Substitutions in a nanobody against a thioredoxin domain-containing protein

The target is a thioredoxin domain-containing protein from Bacilli.

Target sequence, possibly a single domain: MKSIVVYGAKWCSYCKKLENWLVDNEHNYEFKDIDNEVNNQELNTYDAHGIPFIIIKDNDTKHTIEGFNPEQIKNVINS

Starting nanobody, numbered sequentially like the target: QVQLQESGGGLVQAGESLRLSCAASGGFSSLNILGWFRQAPGKEREFVASISADDGSSYAMDFVKGRFTISRDNSKNTLYLQMNSLKPEDTAVYYCAALTGAMVSIKPEAYDYWGQGTQVTVSS

Co-folded model of the target and the binder:
Amino acid sequence: MKSIVVYGAKWCSYCKKLENWLVDNEHNYEFKDIDNEVNNQELNTYDAHGIPFIIIKDNDTKHTIEGFNPEQIKNVINS
Amino acid sequence: QVQLQESGGGLVQAGESLRLSCAASGGFSSLNILGWFRQAPGKEREFVASISADDGSSYAMDFVKGRFTISRDNSKNTLYLQMNSLKPEDTAVYYCAALTGAMVSIKPEAYDYWGQGTQVTVSS
Repeated sequence: MKSIVVYGAKWCSYCKKLENWLVDNEHNYEFKDIDNEVNNQELNTYDAHGIPFIIIKDNDTKHTIEGFNPEQIKNVINS
Repeated sequence: QVQLQESGGGLVQAGESLRLSCAASGGFSSLNILGWFRQAPGKEREFVASISADDGSSYAMDFVKGRFTISRDNSKNTLYLQMNSLKPEDTAVYYCAALTGAMVSIKPEAYDYWGQGTQVTVSS
């Protein structure tokens, strides 16, 4: 079973788009708000350029996706 | 190719207002996020505010919240920064920047296009 973690913010338009897309496609996910300092520090460890930043874990495999990119998410989930 | 050019900087007194403009050419409709950064002498370039081309939503850092307003005019391919209640600590070179990815960022390295900068000096 794949897990999805989204680093984002409530003020971020593309983060809102991503959450809506995940809900519409019936994907469970954890949202980590980067306005929380602990979550922001976690995001900084990934060398991410911006938000949303998505981590998809499948057993021992971790995939990272930057930005609102439904095609990449679908490719990882369906792999 | 996208080109960005700032204007409207200058010398003002504390408490006064300035409006910065950023003219974009060469593909304005392909830009997802437009933003303003600033760099004071001896400091790193810091994020000020951004606006989404998608839904017009905007974000500004707390140190300028309530004083600065970002806006855009798509018919003129122009980004604006209205700066009210200016303080000497707002003295900096202000840069217009653009990001083409479907993301939001306060990090300068995420932005694909940059203007040359316009100097804003606020005297006490």

All structures and outcomes here are computed predictions, not measurements.

1. With the starting nanobody as the reference, what does D54→E do in CDR2, where the aspartate forms a salt bridge with target K17? The mutant ranks about the same and is not kept. Glutamate preserves the bridge, suggesting that either acid can reach the lysine, although binder S52 loses its hydrogen bond to target S13.

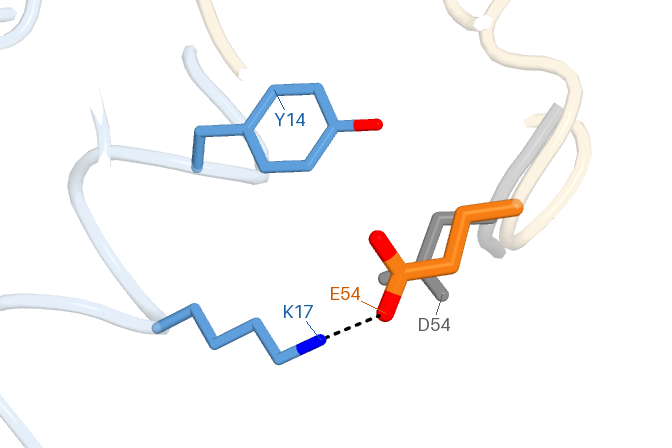
D54→E, with the old side chain gray, the new one orange, and target Y14 and K17 blue. In every panel, a dashed line is a polar contact in that particular model; the discussion ignores those that don't recur across predictions.

2. Binder N32, in CDR1, lies against target Y14 and hydrogen-bonds to it. How does N32→S fare? The predicted effect is neutral, and N32 stays. Serine makes the same contacts, so a smaller polar group seems sufficient, even though binder A110 loses touch with target H49.

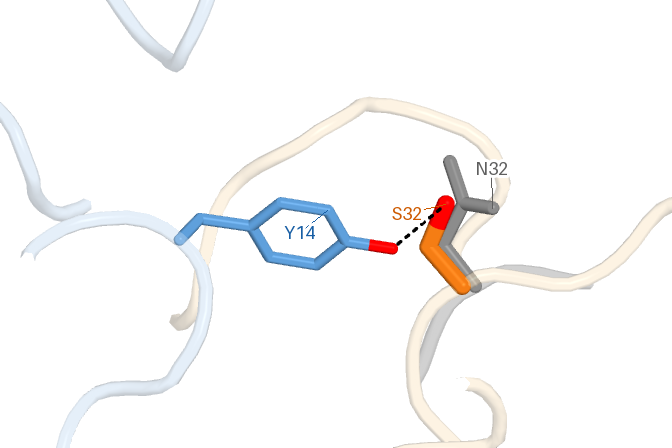
N32→S beside target Y14.

3. What happens when D54→L replaces the acid paired with target K17, while G101→Q changes a CDR3 residue with no lasting target contact? The pair is predicted to improve binding, and this mutant becomes the reference. Leucine rests against target S13, Y14 and K17, while Q101 finds no stable partner. Nonpolar packing may outweigh the lost salt bridge, but this comparison cannot separate the substitutions.

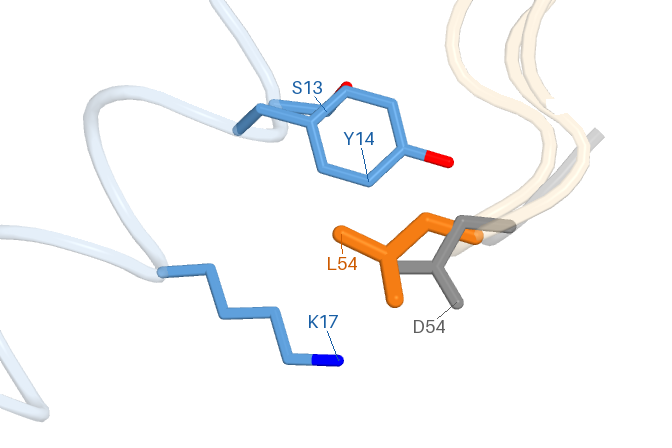
D54→L with target S13, Y14 and K17.

4. In CDR3, A102 touches target Y14 and F68, and its backbone hydrogen-bonds to that of F68. What follows from A102→E? The mutant ranks better and takes over as the reference. Glutamate retains these contacts and adds a salt bridge to target K17. Its longer side chain may fit better against the aromatic rings, so the gain need not come from charge.

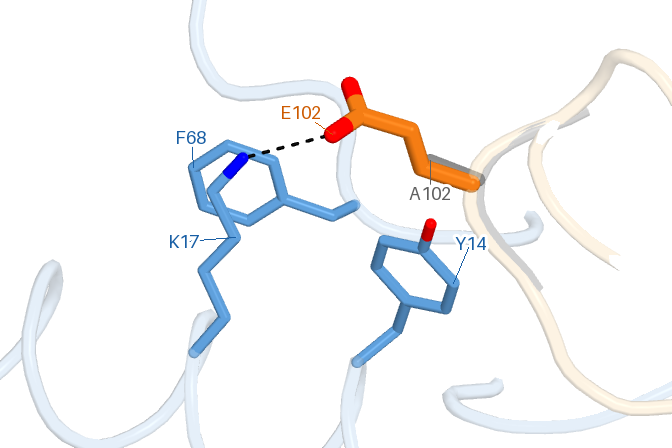
A102→E with target Y14, K17 and F68.

5. Binder L54 spans target S13, Y14 and K17. How does L54→T compare? It is expected to hurt, so leucine remains. Threonine only grazes Y14, and the hydrogen bond from binder S52 to S13 disappears. The side chain is probably too short to cover this face of the target helix.

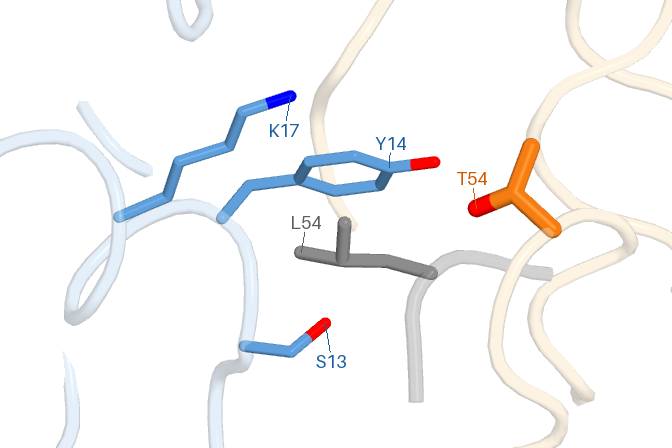
L54→T with target S13, Y14 and K17.

6. What about L54→E, which brings a longer, charged side chain to the same patch? This mutant ranks worse and is set aside. Glutamate touches target Y14 and forms a salt bridge with K17 but misses S13, and binder M103 parts from target G50. Charge pairing apparently cannot replace leucine's nonpolar fit.

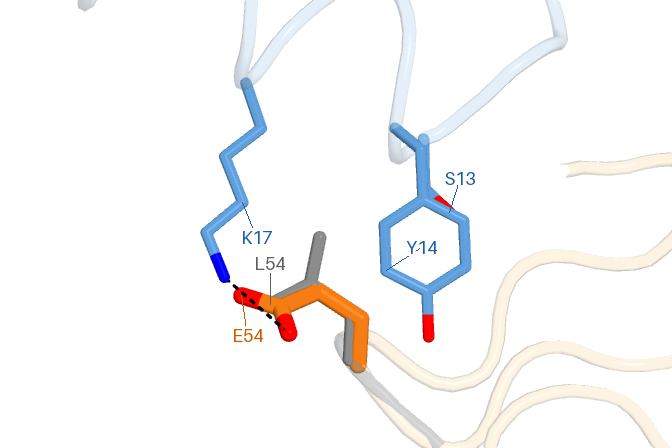
L54→E with target S13, Y14 and K17.

7. Binder E102 lies against target Y14 and F68 and pairs with K17. What is the effect of E102→M? Predicted binding is essentially unchanged, and the reference keeps glutamate. Methionine loses the salt bridge but holds the aromatic contacts and backbone hydrogen bond, while binder M103 reaches target E66. A long, flexible side chain therefore seems to matter more than charge.

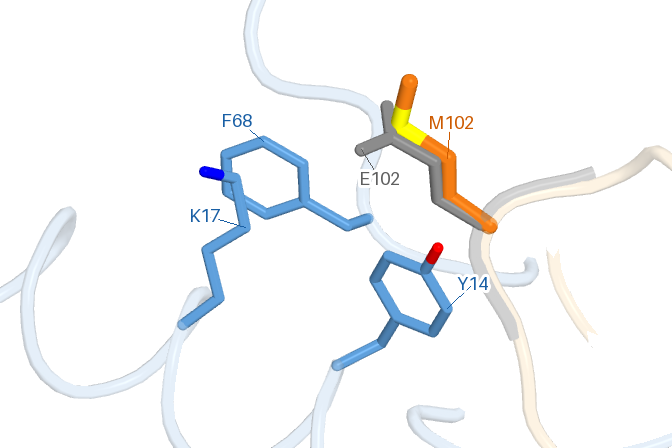
E102→M with target Y14, K17 and F68.

8. K107, in CDR3, touches target H49 and donates a hydrogen bond to the backbone of target A48. Where does K107→Y rank? It comes out about level with the reference and is not adopted. Tyrosine still meets H49, but the A48 bond is gone, as is binder M103's contact with H49. The lysine's hydrogen bond appears dispensable.

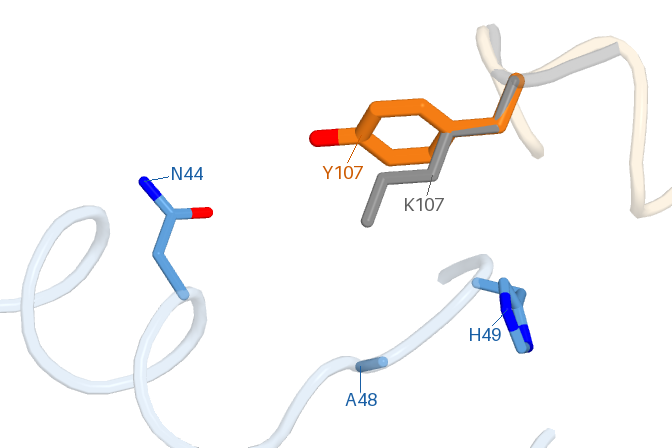
K107→Y with target N44, A48 and H49.

9. What does E102→W do at the position touching target Y14, K17 and F68? It is predicted to impair binding, so E102 stays. Tryptophan keeps the aromatic contacts and backbone bond without the salt bridge, and binder M103 gains target E66 and G67. However, binder N32 loses its hydrogen bond to Y14. Since uncharged methionine is tolerated, the rigid, bulky ring is the likelier problem.

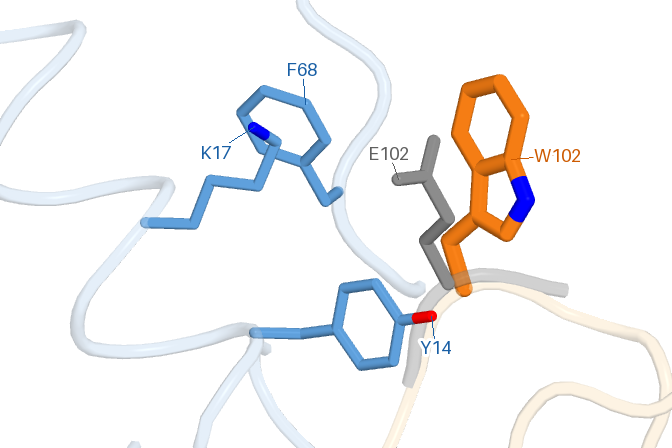
E102→W with target Y14, K17 and F68.

10. What if L54→D restores the original residue where leucine covers target S13, Y14 and K17? The predicted effect is negative, and leucine is retained. Aspartate touches only Y14, and binder M103 loses target H49 and G50. Because Q101 is still present, this comparison shows that leucine contributes in its own right, probably through broader packing.

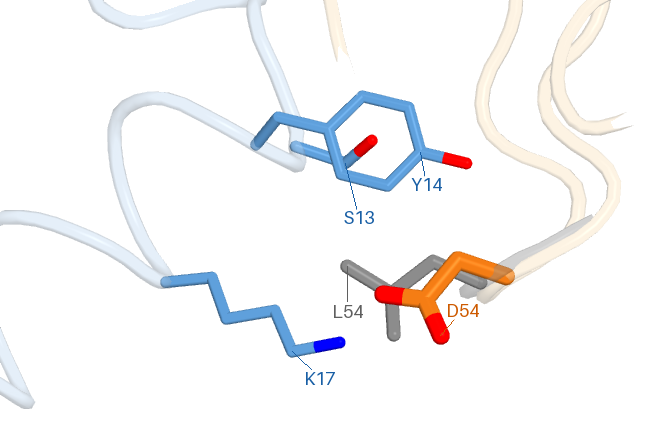
L54→D with target S13, Y14 and K17.

11. How does L54→D, at that same helix patch, combine with K107→Y, which replaces the lysine contacting target A48 and H49? The double mutant ranks worse and is dropped. D54 touches target Y14 and pairs with K17, Y107 keeps only H49, and binder M103 loses target G50. The single mutants point to leucine's removal as the likely cause.

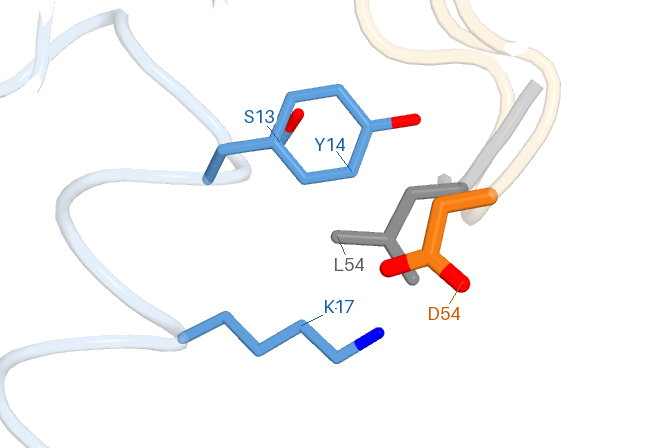
L54→D in the double mutant, with target S13, Y14 and K17.

12. How does L54→I, an exchange of isomers, fare against target S13, Y14 and K17? It is predicted to diminish binding, leaving the reference as it is. Isoleucine reaches only Y14, and binder M103 again loses target H49 and G50. Hydrophobicity alone seems insufficient: leucine branches farther from the backbone, which may place its bulk where this surface needs it.

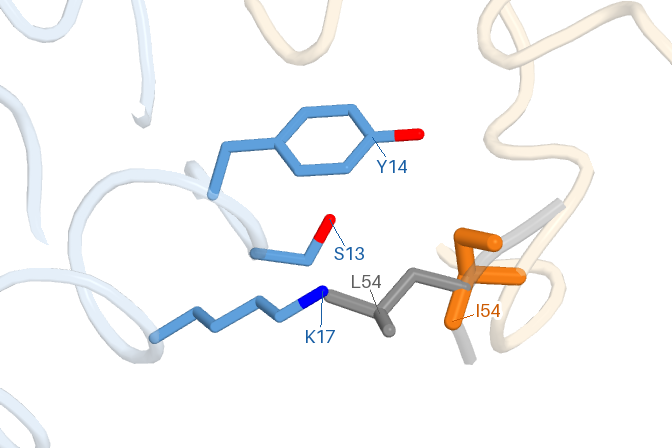
L54→I with target S13, Y14 and K17.

13. M103, in CDR3, rests on target loop residues H49 and G50. What comes of M103→Y? The substitution is predicted to boost binding and joins the reference. Tyrosine keeps those neighbours and also reaches target G67. Its broad ring plausibly suits glycines, whose lack of side chains leaves the backbone open to close approach.

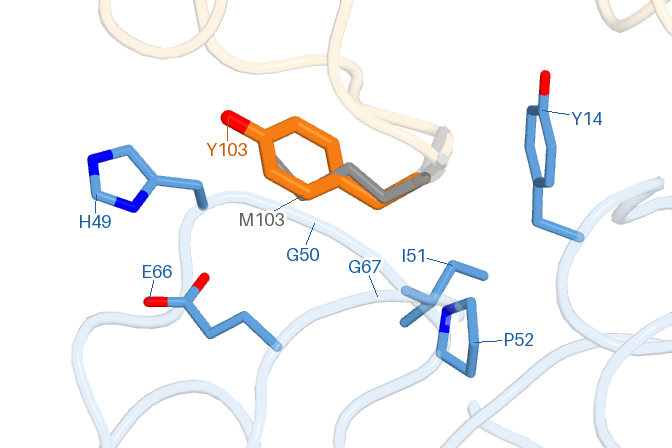
M103→Y amid target residues including H49, G50 and G67.

14. Nearby, binder S105 hydrogen-bonds to the backbone of target H49. What does S105→N bring? The mutant ranks far worse, so serine stays. Asparagine keeps the bond and presses against target H49 and G50, but binder K107 loses its bond to target A48 and binder A110 leaves H49. The larger side chain may push this stretch of CDR3 out of position.

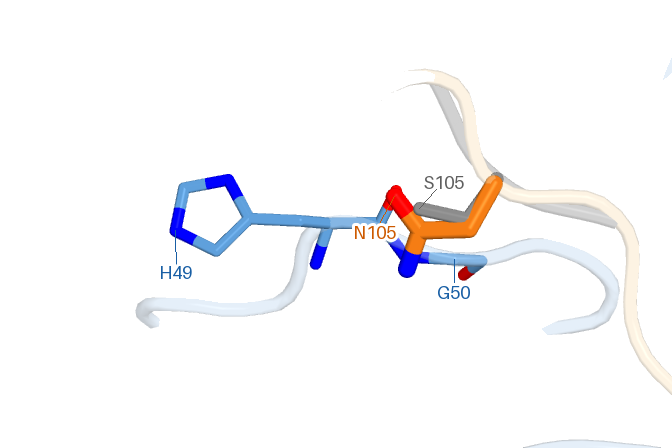
S105→N with target H49 and G50.

15. In the reference, CDR2 residue D55 touches target S13 and forms a salt bridge with target K16. What happens with D55→G? It is expected to hurt greatly and is rejected. Glycine makes no persistent contact, and binder L54 loses target S13 and K17. The aspartate probably both pairs with the lysine and steadies the loop that presents leucine.

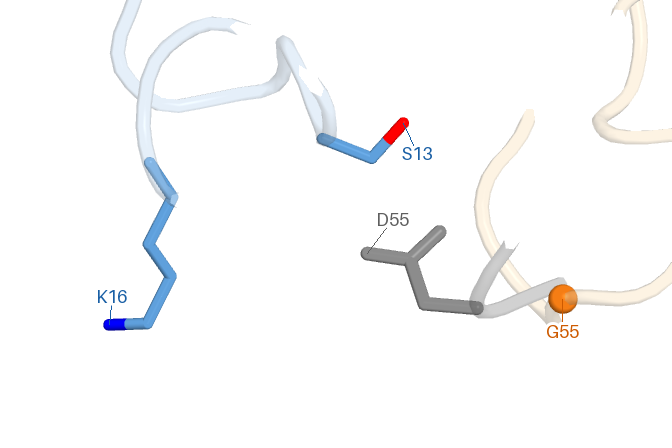
D55→G with target S13 and K16.

16. S52, also in CDR2, hydrogen-bonds to target S13. How does S52→P compare? The predicted effect is strongly negative, and S52 remains. Proline merely brushes target S13 and Y14, while binder D55 loses both S13 and its salt bridge to target K16. Lacking a hydroxyl and constraining the backbone, proline likely disturbs the loop as a whole.

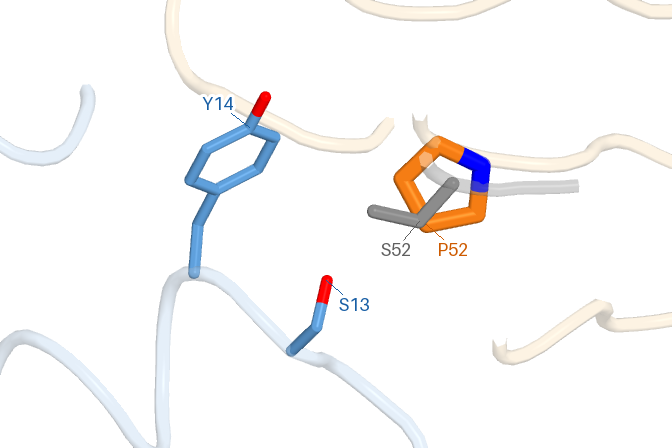
S52→P with target S13 and Y14.

17. What does D55→S do, putting a neutral polar group where aspartate meets target S13 and K16? It is predicted to impair binding severely, so D55 is kept. Serine only skims S13, and the salt bridge is gone. With glycine faring similarly, the missing carboxylate is a better explanation than backbone flexibility alone.

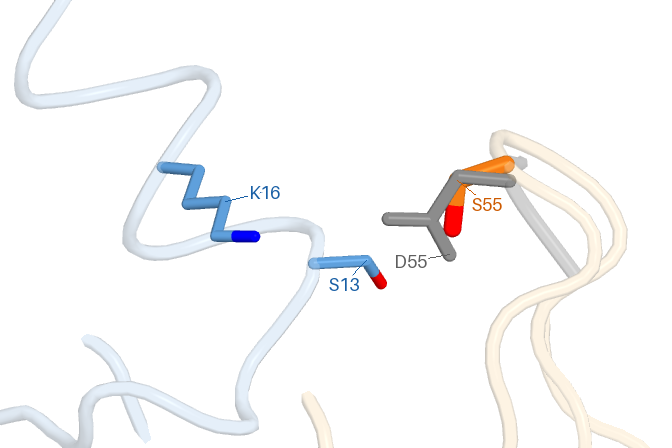
D55→S with target S13 and K16.

18. I33, in CDR1, sits against target Y14. Where does I33→Y rank? It ranks worse and is not carried forward. Tyrosine still touches Y14 and hydrogen-bonds to the backbone of target S13. Binder D55 and S57 also gain hydrogen bonds to S13, and binder V104 gains packing against target I51. Yet D55 no longer rests against S13, and binder E102 loses its bridge to target K17. These mixed changes do not clearly explain the result.

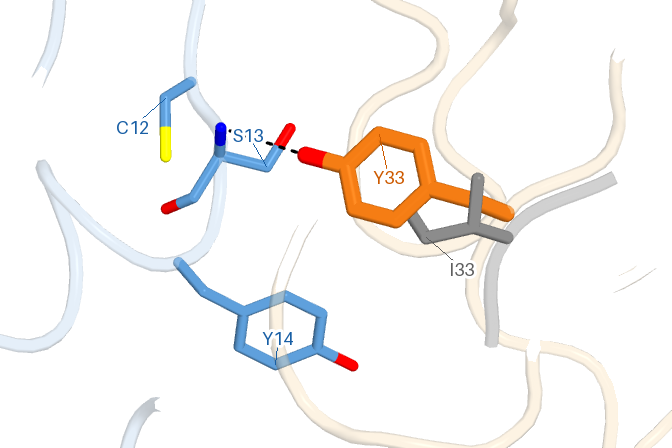
I33→Y with target C12, S13 and Y14.

The best design carries D54→L, G101→Q, A102→E and M103→Y. It ranks far better than the starting nanobody, and its interface is predicted with confidence.

Final sequence: QVQLQESGGGLVQAGESLRLSCAASGGFSSLNILGWFRQAPGKEREFVASISALDGSSYAMDFVKGRFTISRDNSKNTLYLQMNSLKPEDTAVYYCAALTQEYVSIKPEAYDYWGQGTQVTVSS

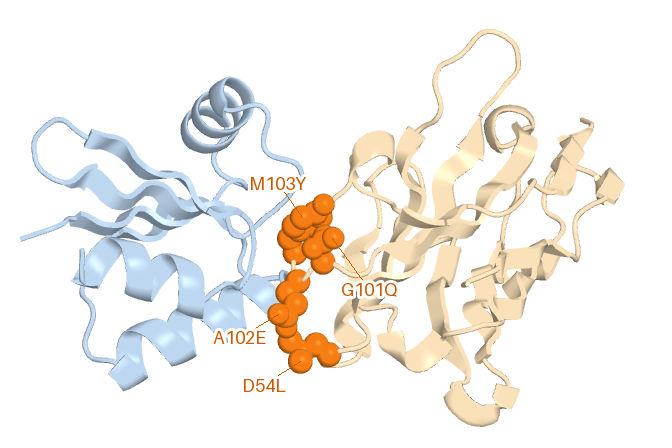
The final complex, with the target pale blue, the binder pale orange and the side chains that differ from the start as orange spheres.

Against the target helix bearing S13, Y14, K16 and K17, the predictions favor a CDR2 with serine at 52 for hydrogen bonding, leucine at 54 for nonpolar coverage and aspartate at 55 to pair with K16. In CDR3 they favor a long, flexible side chain at 102 beside target Y14 and F68, tyrosine at 103 across target H49, G50 and G67, and a small serine at 105. Binder positions 32 and 107 tolerate the alternatives tried, and Q101 has no demonstrated role of its own. Binder Y59 and V104 both meet target W11, with V104 also touching C12 and bonding backbone to backbone with I51, but neither is tested by substitution.

The predictions argue most strongly against removing the acid at binder position 55, placing proline at 52 or enlarging 105 to asparagine. They also disfavor acidic or beta-branched residues at 54, tryptophan at 102 and tyrosine at 33. Added contacts are no guarantee of a better rank, especially when neighbouring residues lose theirs.